The target is a zinc-finger domain-containing protein from Pseudonocardiaceae, possibly a single domain of the full protein. The binder is an antibody Fv.

Target sequence: MGPFRWQQAEGRRHAYHVEKTATPHPGIAFAALCGAEVTPEERDFIELSGWWHDPTCWSCDREWRVRAGFPDHDIPPLPKA

Starting Fv: VH: QVQLQQPGTDLVKPGASVKLSCKASGFLPDDNEFKWVKQRPGQGLEWIGNIYLLSDKVRQNEKFKNKATLTVDKSSSTAYMHLSSLTSEDSAVYYCAIGLGQYIYWGQGTTLTVSS VL: DIVMTQSQKFMSTSVGDRVSVTCKASQNVGKSLAWYQQKPGQSPKALIYSASYRLSGVPDRFTGSGSGTDFTLTISDVQSEDLTEYFCEQSFSNPPTFGGGTKLEIK

Computed backbone of the complex, before any changes:
Amino acid sequence: MGPFRWQQAEGRRHAYHVEKTATPHPGIAFAALCGAEVTPEERDFIELSGWWHDPTCWSCDREWRVRAGFPDHDIPPLPKA
Amino acid sequence: QVQLQQPGTDLVKPGASVKLSCKASGFLPDDNEFKWVKQRPGQGLEWIGNIYLLSDKVRQNEKFKNKATLTVDKSSSTAYMHLSSLTSEDSAVYYCAIGLGQYIYWGQGTTLTVSS
Amino acid sequence: DIVMTQSQKFMSTSVGDRVSVTCKASQNVGKSLAWYQQKPGQSPKALIYSASYRLSGVPDRFTGSGSGTDFTLTISDVQSEDLTEYFCEQSFSNPPTFGGGTKLEIK
């Protein structure tokens, strides 16, 4: 398994590195790949089987793809100014 | 780019069983989750269940608990769904899907026909 | 289970028009609502999730709105490729459930 995990927090799904970030817990902030520190709540740990409950953090997705070694054509281009 | 490959059609008799496959190709860096949905003609989609590729963890719609059994083969990146005791109610297109970051990738679906 | 109702099974429109597809939940689902497009013989394609968040690569003419029980997918400046079927899905609680679909047809 890769070293990245996903956690809902503050209305978004965020990515983090398991070796560089303490395991997320309700009420405790964690550092996301996008550079934000986000604090999940109890509801963010309820596992739902539908599609993603909250929007995926775009910056986390891109950073995850870069660090995980996705081919260049699978990495979204940076937004234009 | 991730692609999911499903057989196009399958024709089976009532009372039999079938095992539908969904093979993932492309870059899959994590414990990716396969999802299975059913679509009958003229009707909406129904969620059947999910299975993780590496951990084998399963979440399933209670409606399908005694109908569908989900498994994976880690070495081939293939998800399987076994449908038992087939009836005409099981005739449908069965899709698999996988989520990767902000994107959802779908197989093309398997059309299952249960012929009386 | 939460029932998702798309009251219009068919809707007629023309290229260049604005059309709105509606979806009603049997109970409050907050903003946990997705919209899918499905062309004949093809798998579903996700357009919008969280009621209004457009997925990457989905044209600006697709707009989602609503919360709670009443949701709308609006297509402005309809193109010929948009004349196909649309489904809503709630993911507020298990099991996730889908609407019955709305087919857009040429007028």

The site centres on the target's E47–T56 loop and an adjoining helical surface bearing D61, W64, R65 and A68. F70, the N-terminus and the strand residue R13 also contribute. Binder residues are labelled heavy or light, unlabelled residues belong to the target, and numbering is sequential along each chain.

All structures and binding outcomes are computed, and none has been checked by experiment. Each mutant is built on and compared with the current lead, initially the starting Fv.

## Mutant 1: heavy F27D

Heavy F27D weakens predicted binding. The phenylalanine, in CDR-H1, rests against A68, G69 and F70, whereas aspartate makes no lasting contact. A short, charged side chain is probably a poor match for this nonpolar patch.

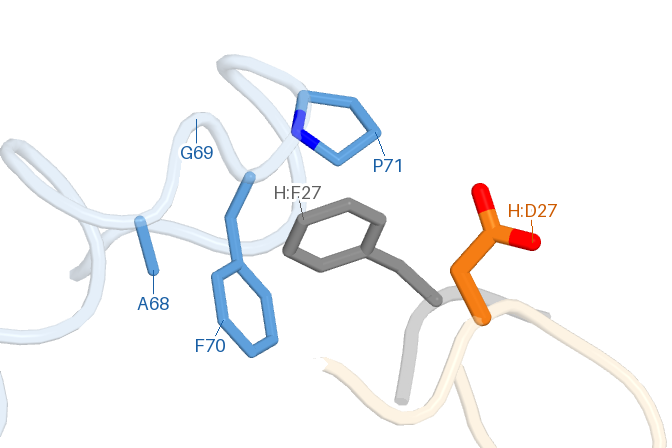
Heavy F27D beside target A68, G69, F70 and P71, with the old side chain gray, the new one orange and target residues blue. Throughout, dashed lines are the polar contacts of just the one model drawn; the description keeps to bonds found in a majority of the models.

## Mutant 2: light N94L

Given light N94L, the mutant is expected to bind about as well as the current lead. In CDR-L3, asparagine touches L48 and hydrogen-bonds to the S49 backbone. Leucine keeps only the L48 contact, and heavy K35 also loses its bond to S49. Nonpolar contact with L48 may offset these losses, but the substitution is not kept.

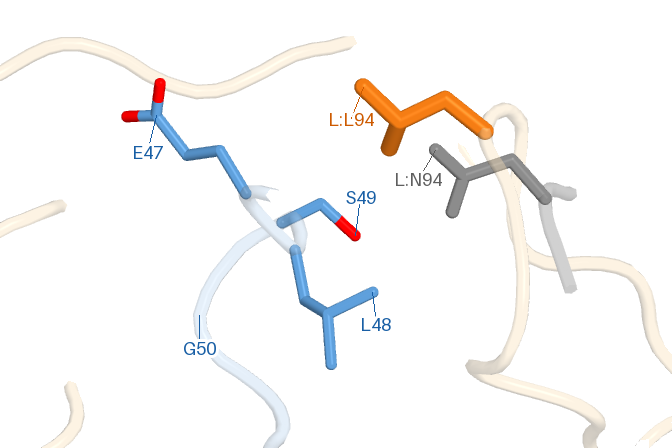
Light N94L beside target E47, L48, S49 and G50.

## Mutant 3: light S50R and light F92H

The predicted outcome for light S50R with light F92H is a wash. In CDR-L2, arginine trades serine's contact with P55 for a salt bridge to D54. Light position 92 only grazes L48 with either side chain. Backbone hydrogen bonds from heavy K35 to S49 and heavy Q102 to D61 disappear, perhaps cancelling the benefit of the charge pair. Neither substitution is kept.

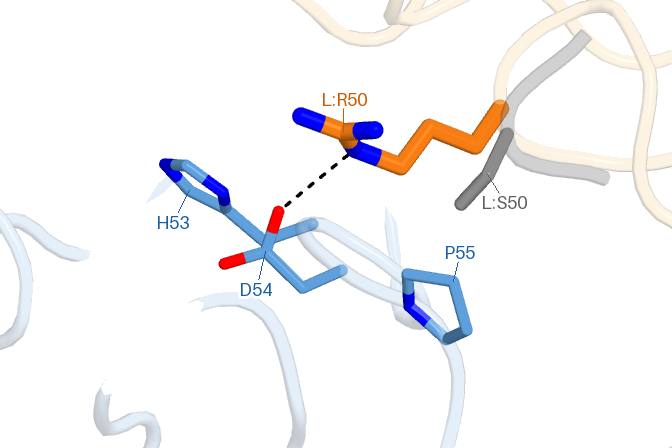
Light S50R beside target H53, D54 and P55.

## Mutant 4: heavy P29V

With heavy P29V, predicted affinity falls. This CDR-H1 proline nestles against W64, A68 and F70, and its backbone hydrogen-bonds to that of G2. Valine sustains none of these contacts. Since both residues are nonpolar, the likely difference is proline's ring, which restrains the backbone and may hold the loop against the target.

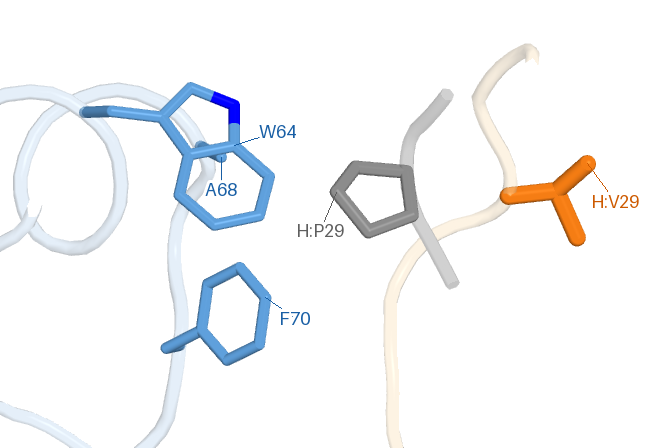
Heavy P29V beside target W64, A68 and F70.

## Mutant 5: light S93T

Light S93T has no appreciable effect on predicted binding. Serine and threonine both merely brush L48 from CDR-L3, so the added methyl group has little to engage. New contacts form elsewhere with W51 and W52 without improving the outcome, and the lead is unchanged.

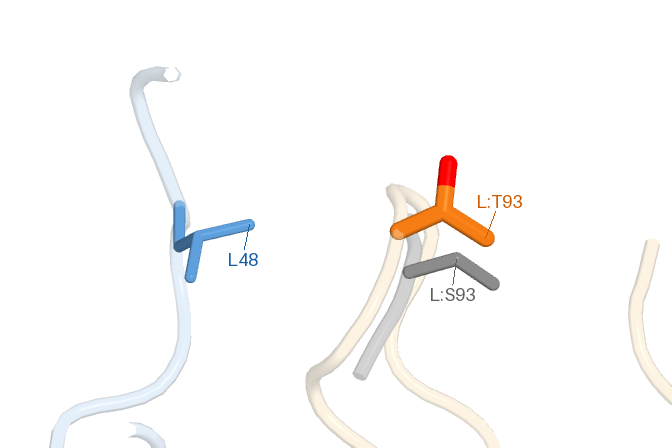
Light S93T beside target L48.

## Mutant 6: heavy Q102I and light S93Y

Given heavy Q102I and light S93Y, the mutant is expected to fall short of the current lead. The CDR-H3 glutamine lies against T56 and D61, bonding to D61 through both side chain and backbone. Isoleucine keeps the backbone bond and reaches W58, but its side chain cannot hydrogen-bond. The light-chain tyrosine loses serine's faint contact with L48. Removing a polar partner from D61 is a plausible cost, although the two effects cannot be separated.

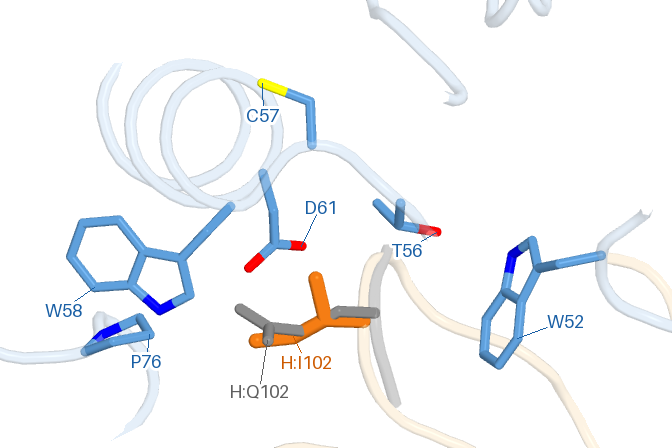
Heavy Q102I beside target T56, W58 and D61.

## Mutant 7: heavy F27L and light P96S

The predicted outcome for heavy F27L with light P96S is a loss. Leucine retains G69 and F70 but no longer reaches A68. In CDR-L3, proline sits against S49 and G50, while serine scarcely meets S49. Hydrogen bonds to S49 shift from the heavy chain to the light, and the salt bridge between heavy R59 and E47 breaks. Either substitution could be responsible, though both replacements tried at heavy F27 cover less of its patch.

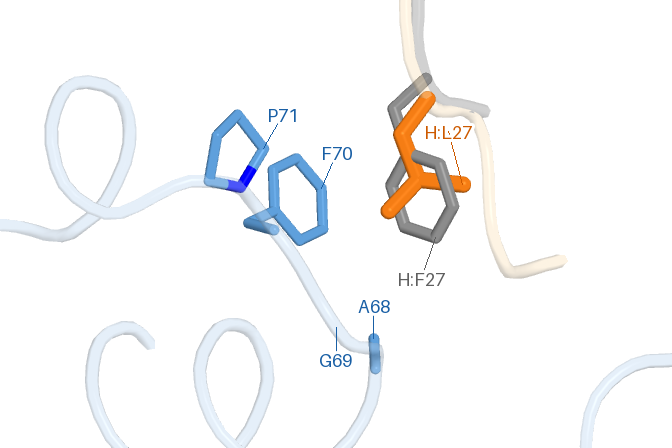
Heavy F27L beside target A68, G69, F70 and P71.

## Mutant 8: heavy G101D and light Y53M

With heavy G101D and light Y53M, predicted affinity falls sharply. In the lead, the CDR-H3 glycine hydrogen-bonds to R13 through its backbone, and the CDR-L2 tyrosine leans on P55. The mutant cannot be placed reliably on the target, so its contacts are unknown. Aspartate might crowd or distort a loop that needs glycine, but losing the tyrosine ring could also matter.

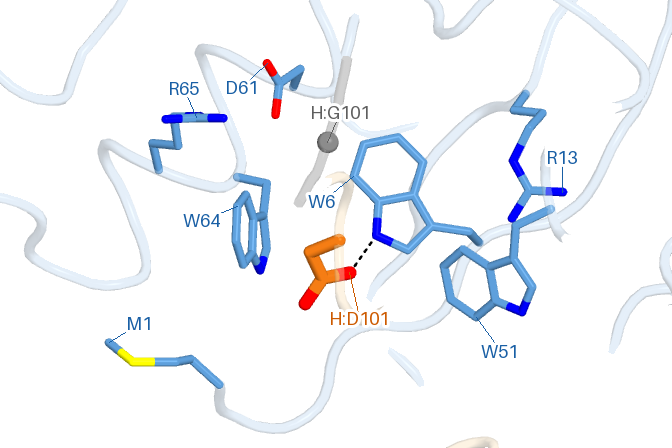
Heavy G101D with target R13, W51, D61, W64 and R65.

## Mutant 9: heavy Y103L

Heavy Y103L greatly weakens predicted binding. Both side chains contact R65 from CDR-H3, so the contacts alone do not explain the drop. An aromatic ring can interact with arginine's positive charge in a way leucine cannot, and it may also support the loop's shape.

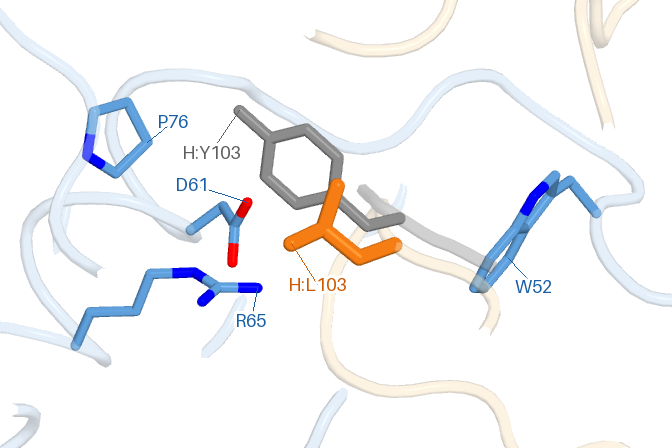
Heavy Y103L beside target W52, D61, R65 and P76.

## Mutant 10: heavy L54F

Given heavy L54F, the mutant is expected to surpass the current lead. The CDR-H2 leucine rests against M1, which phenylalanine touches only lightly, so direct contact does not account for the gain. Heavy R59 acquires a hydrogen bond to the L48 backbone, but that bond also appears in mutant 1 and is unlikely to be the whole explanation. This mutant becomes the current lead.

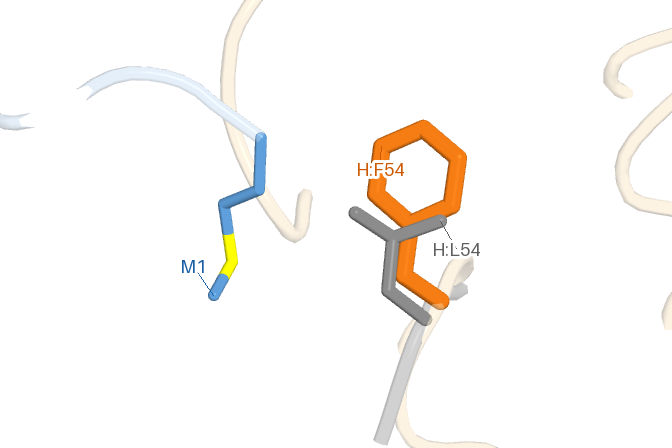
Heavy L54F beside target M1.

## Mutant 11: heavy D30E and heavy Y52H

The predicted outcome for heavy D30E with heavy Y52H is a loss. In CDR-H1, aspartate both touches and hydrogen-bonds to W64, while the longer glutamate keeps the contact without the bond. Heavy position 52, in CDR-H2, makes no consistent target contact before or after. The missing bond may contribute, but this pair cannot establish the cause.

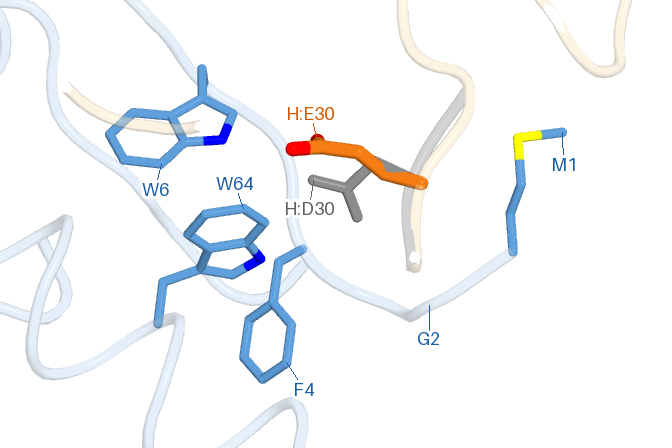
Heavy D30E beside target G2, W6 and W64.

## Mutant 12: heavy Y52R and light S50M

With heavy Y52R and light S50M, predicted affinity falls. Heavy position 52 again stays clear of the target. In the current lead, light S50 touches P55 and hydrogen-bonds to the H53 backbone. Methionine spreads across H53, D54 and P55 but gives up that bond, and the bonds from light S32 to H53 and from the heavy Q102 backbone to D61 also vanish. This polar stretch may prefer a hydrogen-bonding partner, although an indirect effect of heavy Y52R remains possible.

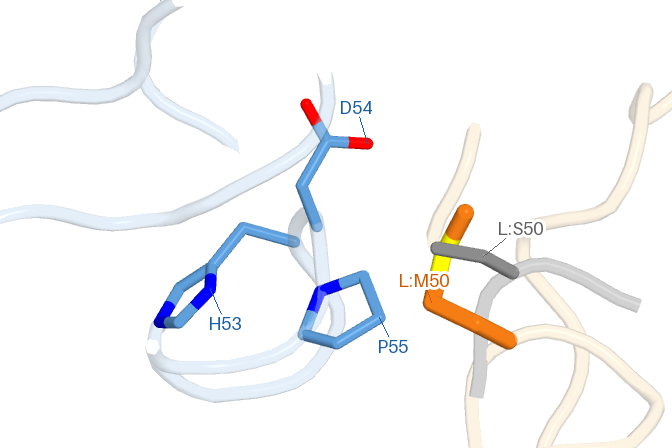
Light S50M beside target H53, D54 and P55.

## Mutant 13: heavy R59K and heavy L100Q

Heavy R59K with heavy L100Q severely weakens predicted binding. The CDR-H2 arginine forms a salt bridge with E47 and bonds to the L48 backbone, whereas lysine hardly reaches E47. The CDR-H3 leucine lies against W64 and F70, with a backbone bond to R65; glutamine instead bonds to T56. The Fv shifts on the target, drawing heavy F27 away from A68 and G69. Losing a nonpolar anchor and a charge pair together probably unseats it, though their shares are unknown.

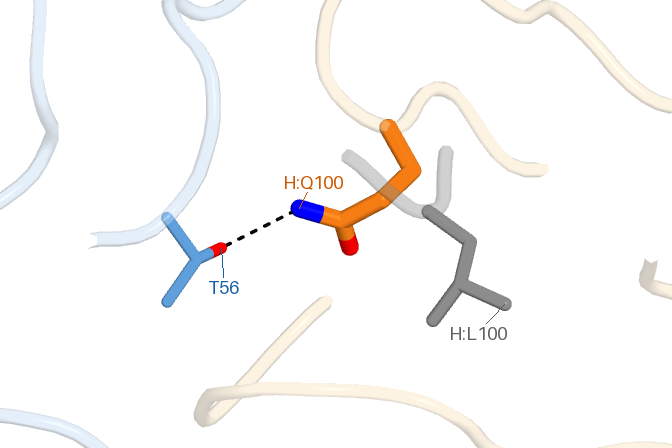
Heavy L100Q with target T56, the old binder overlaid on the new pose.

## Mutant 14: heavy D30E

Given heavy D30E alone, the mutant is expected to bind less well than the current lead. This time glutamate retains both the contact and the hydrogen bond with W64, so the contacts offer no clear explanation. Both mutants carrying it fare worse, suggesting that the shorter aspartate fits better even when the bond survives.

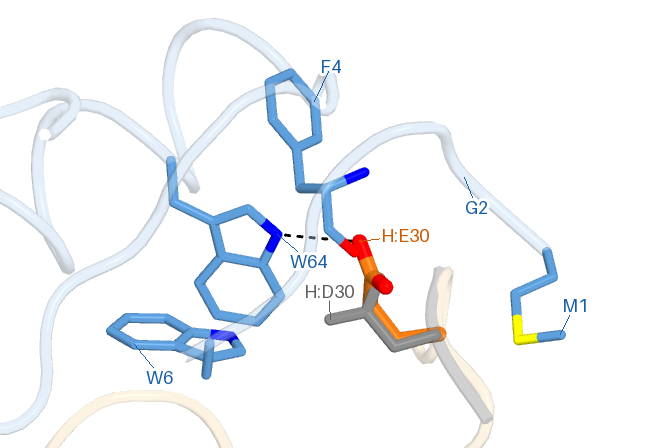
Heavy D30E beside target G2, W6 and W64.

## Mutant 15: heavy G99R and light S50R

The predicted outcome for heavy G99R with light S50R is a gain. In CDR-H3, glycine only skims W51 and W52, while arginine lies against W51 and R13, despite sharing the latter's positive charge. Light R50 preserves the H53 backbone bond and P55 contact and adds a salt bridge to D54. Heavy E33 also engages W51, and light Y36 settles against W52.

Fuller coverage of the tryptophans and the new charge pair may outweigh the repulsion. Neither substitution can take sole credit, particularly as light S50R brings no net gain in mutant 3. Both are kept.

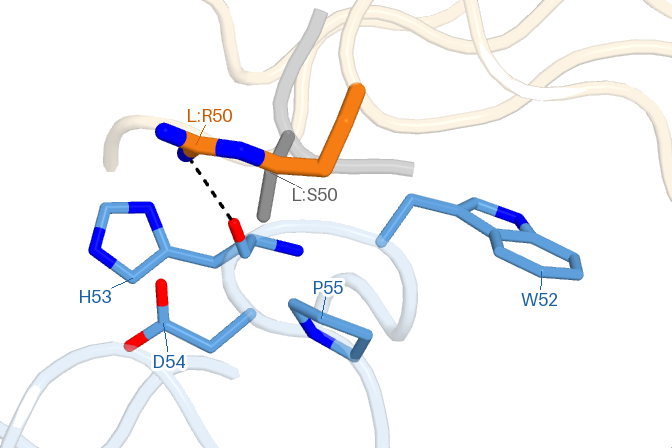
Light S50R beside target W52, H53, D54 and P55.

## The resulting design

The best design overall carries heavy L54F, heavy G99R and light S50R. Its interface is modelled with confidence, and it is predicted to bind better than the starting Fv.

Final Fv: VH: QVQLQQPGTDLVKPGASVKLSCKASGFLPDDNEFKWVKQRPGQGLEWIGNIYLFSDKVRQNEKFKNKATLTVDKSSSTAYMHLSSLTSEDSAVYYCAIRLGQYIYWGQGTTLTVSS VL: DIVMTQSQKFMSTSVGDRVSVTCKASQNVGKSLAWYQQKPGQSPKALIYRASYRLSGVPDRFTGSGSGTDFTLTISDVQSEDLTEYFCEQSFSNPPTFGGGTKLEIK

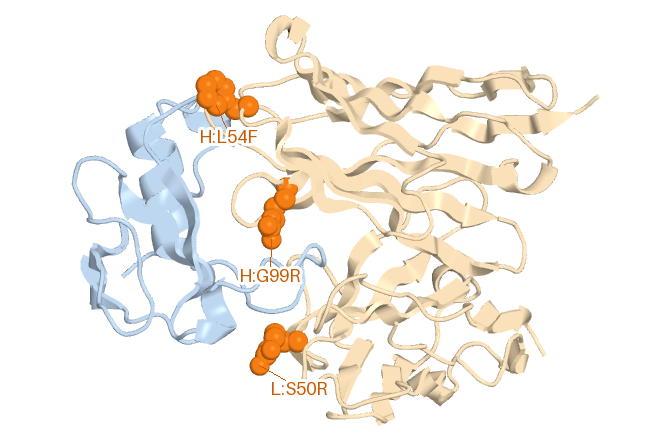
The final complex, with the target pale blue, the binder pale orange and side chains that differ from the start as orange spheres.

## What the target asks of a binder

On the W64, A68 and F70 surface, the predictions favor nonpolar side chains of particular shapes: an aromatic ring at heavy 27, proline at heavy 29 and probably leucine at heavy 100. They also favor a short aspartate at heavy 30 beside W64 and, strongly, tyrosine over leucine at heavy 103 beside R65. Phenylalanine is preferred at heavy 54, for unclear reasons.

In the best model, both chains enclose W51 and W52, with heavy R99 against W51. Acidic target residues meet complementary partners: heavy K57 and heavy R59 at E47, light R50 at D54, and heavy Q102 at D61. Support for these choices comes from contacts and paired substitutions, so it is less certain, as is the case for keeping heavy G101. Light positions 93 and 94 tolerate threonine and leucine, respectively.

The predictions argue against putting an acidic side chain on the nonpolar patch, removing the rings at heavy 27, 29 and 103, lengthening heavy D30 and, more tentatively, trading hydrogen bonds to H53 or D61 for nonpolar bulk.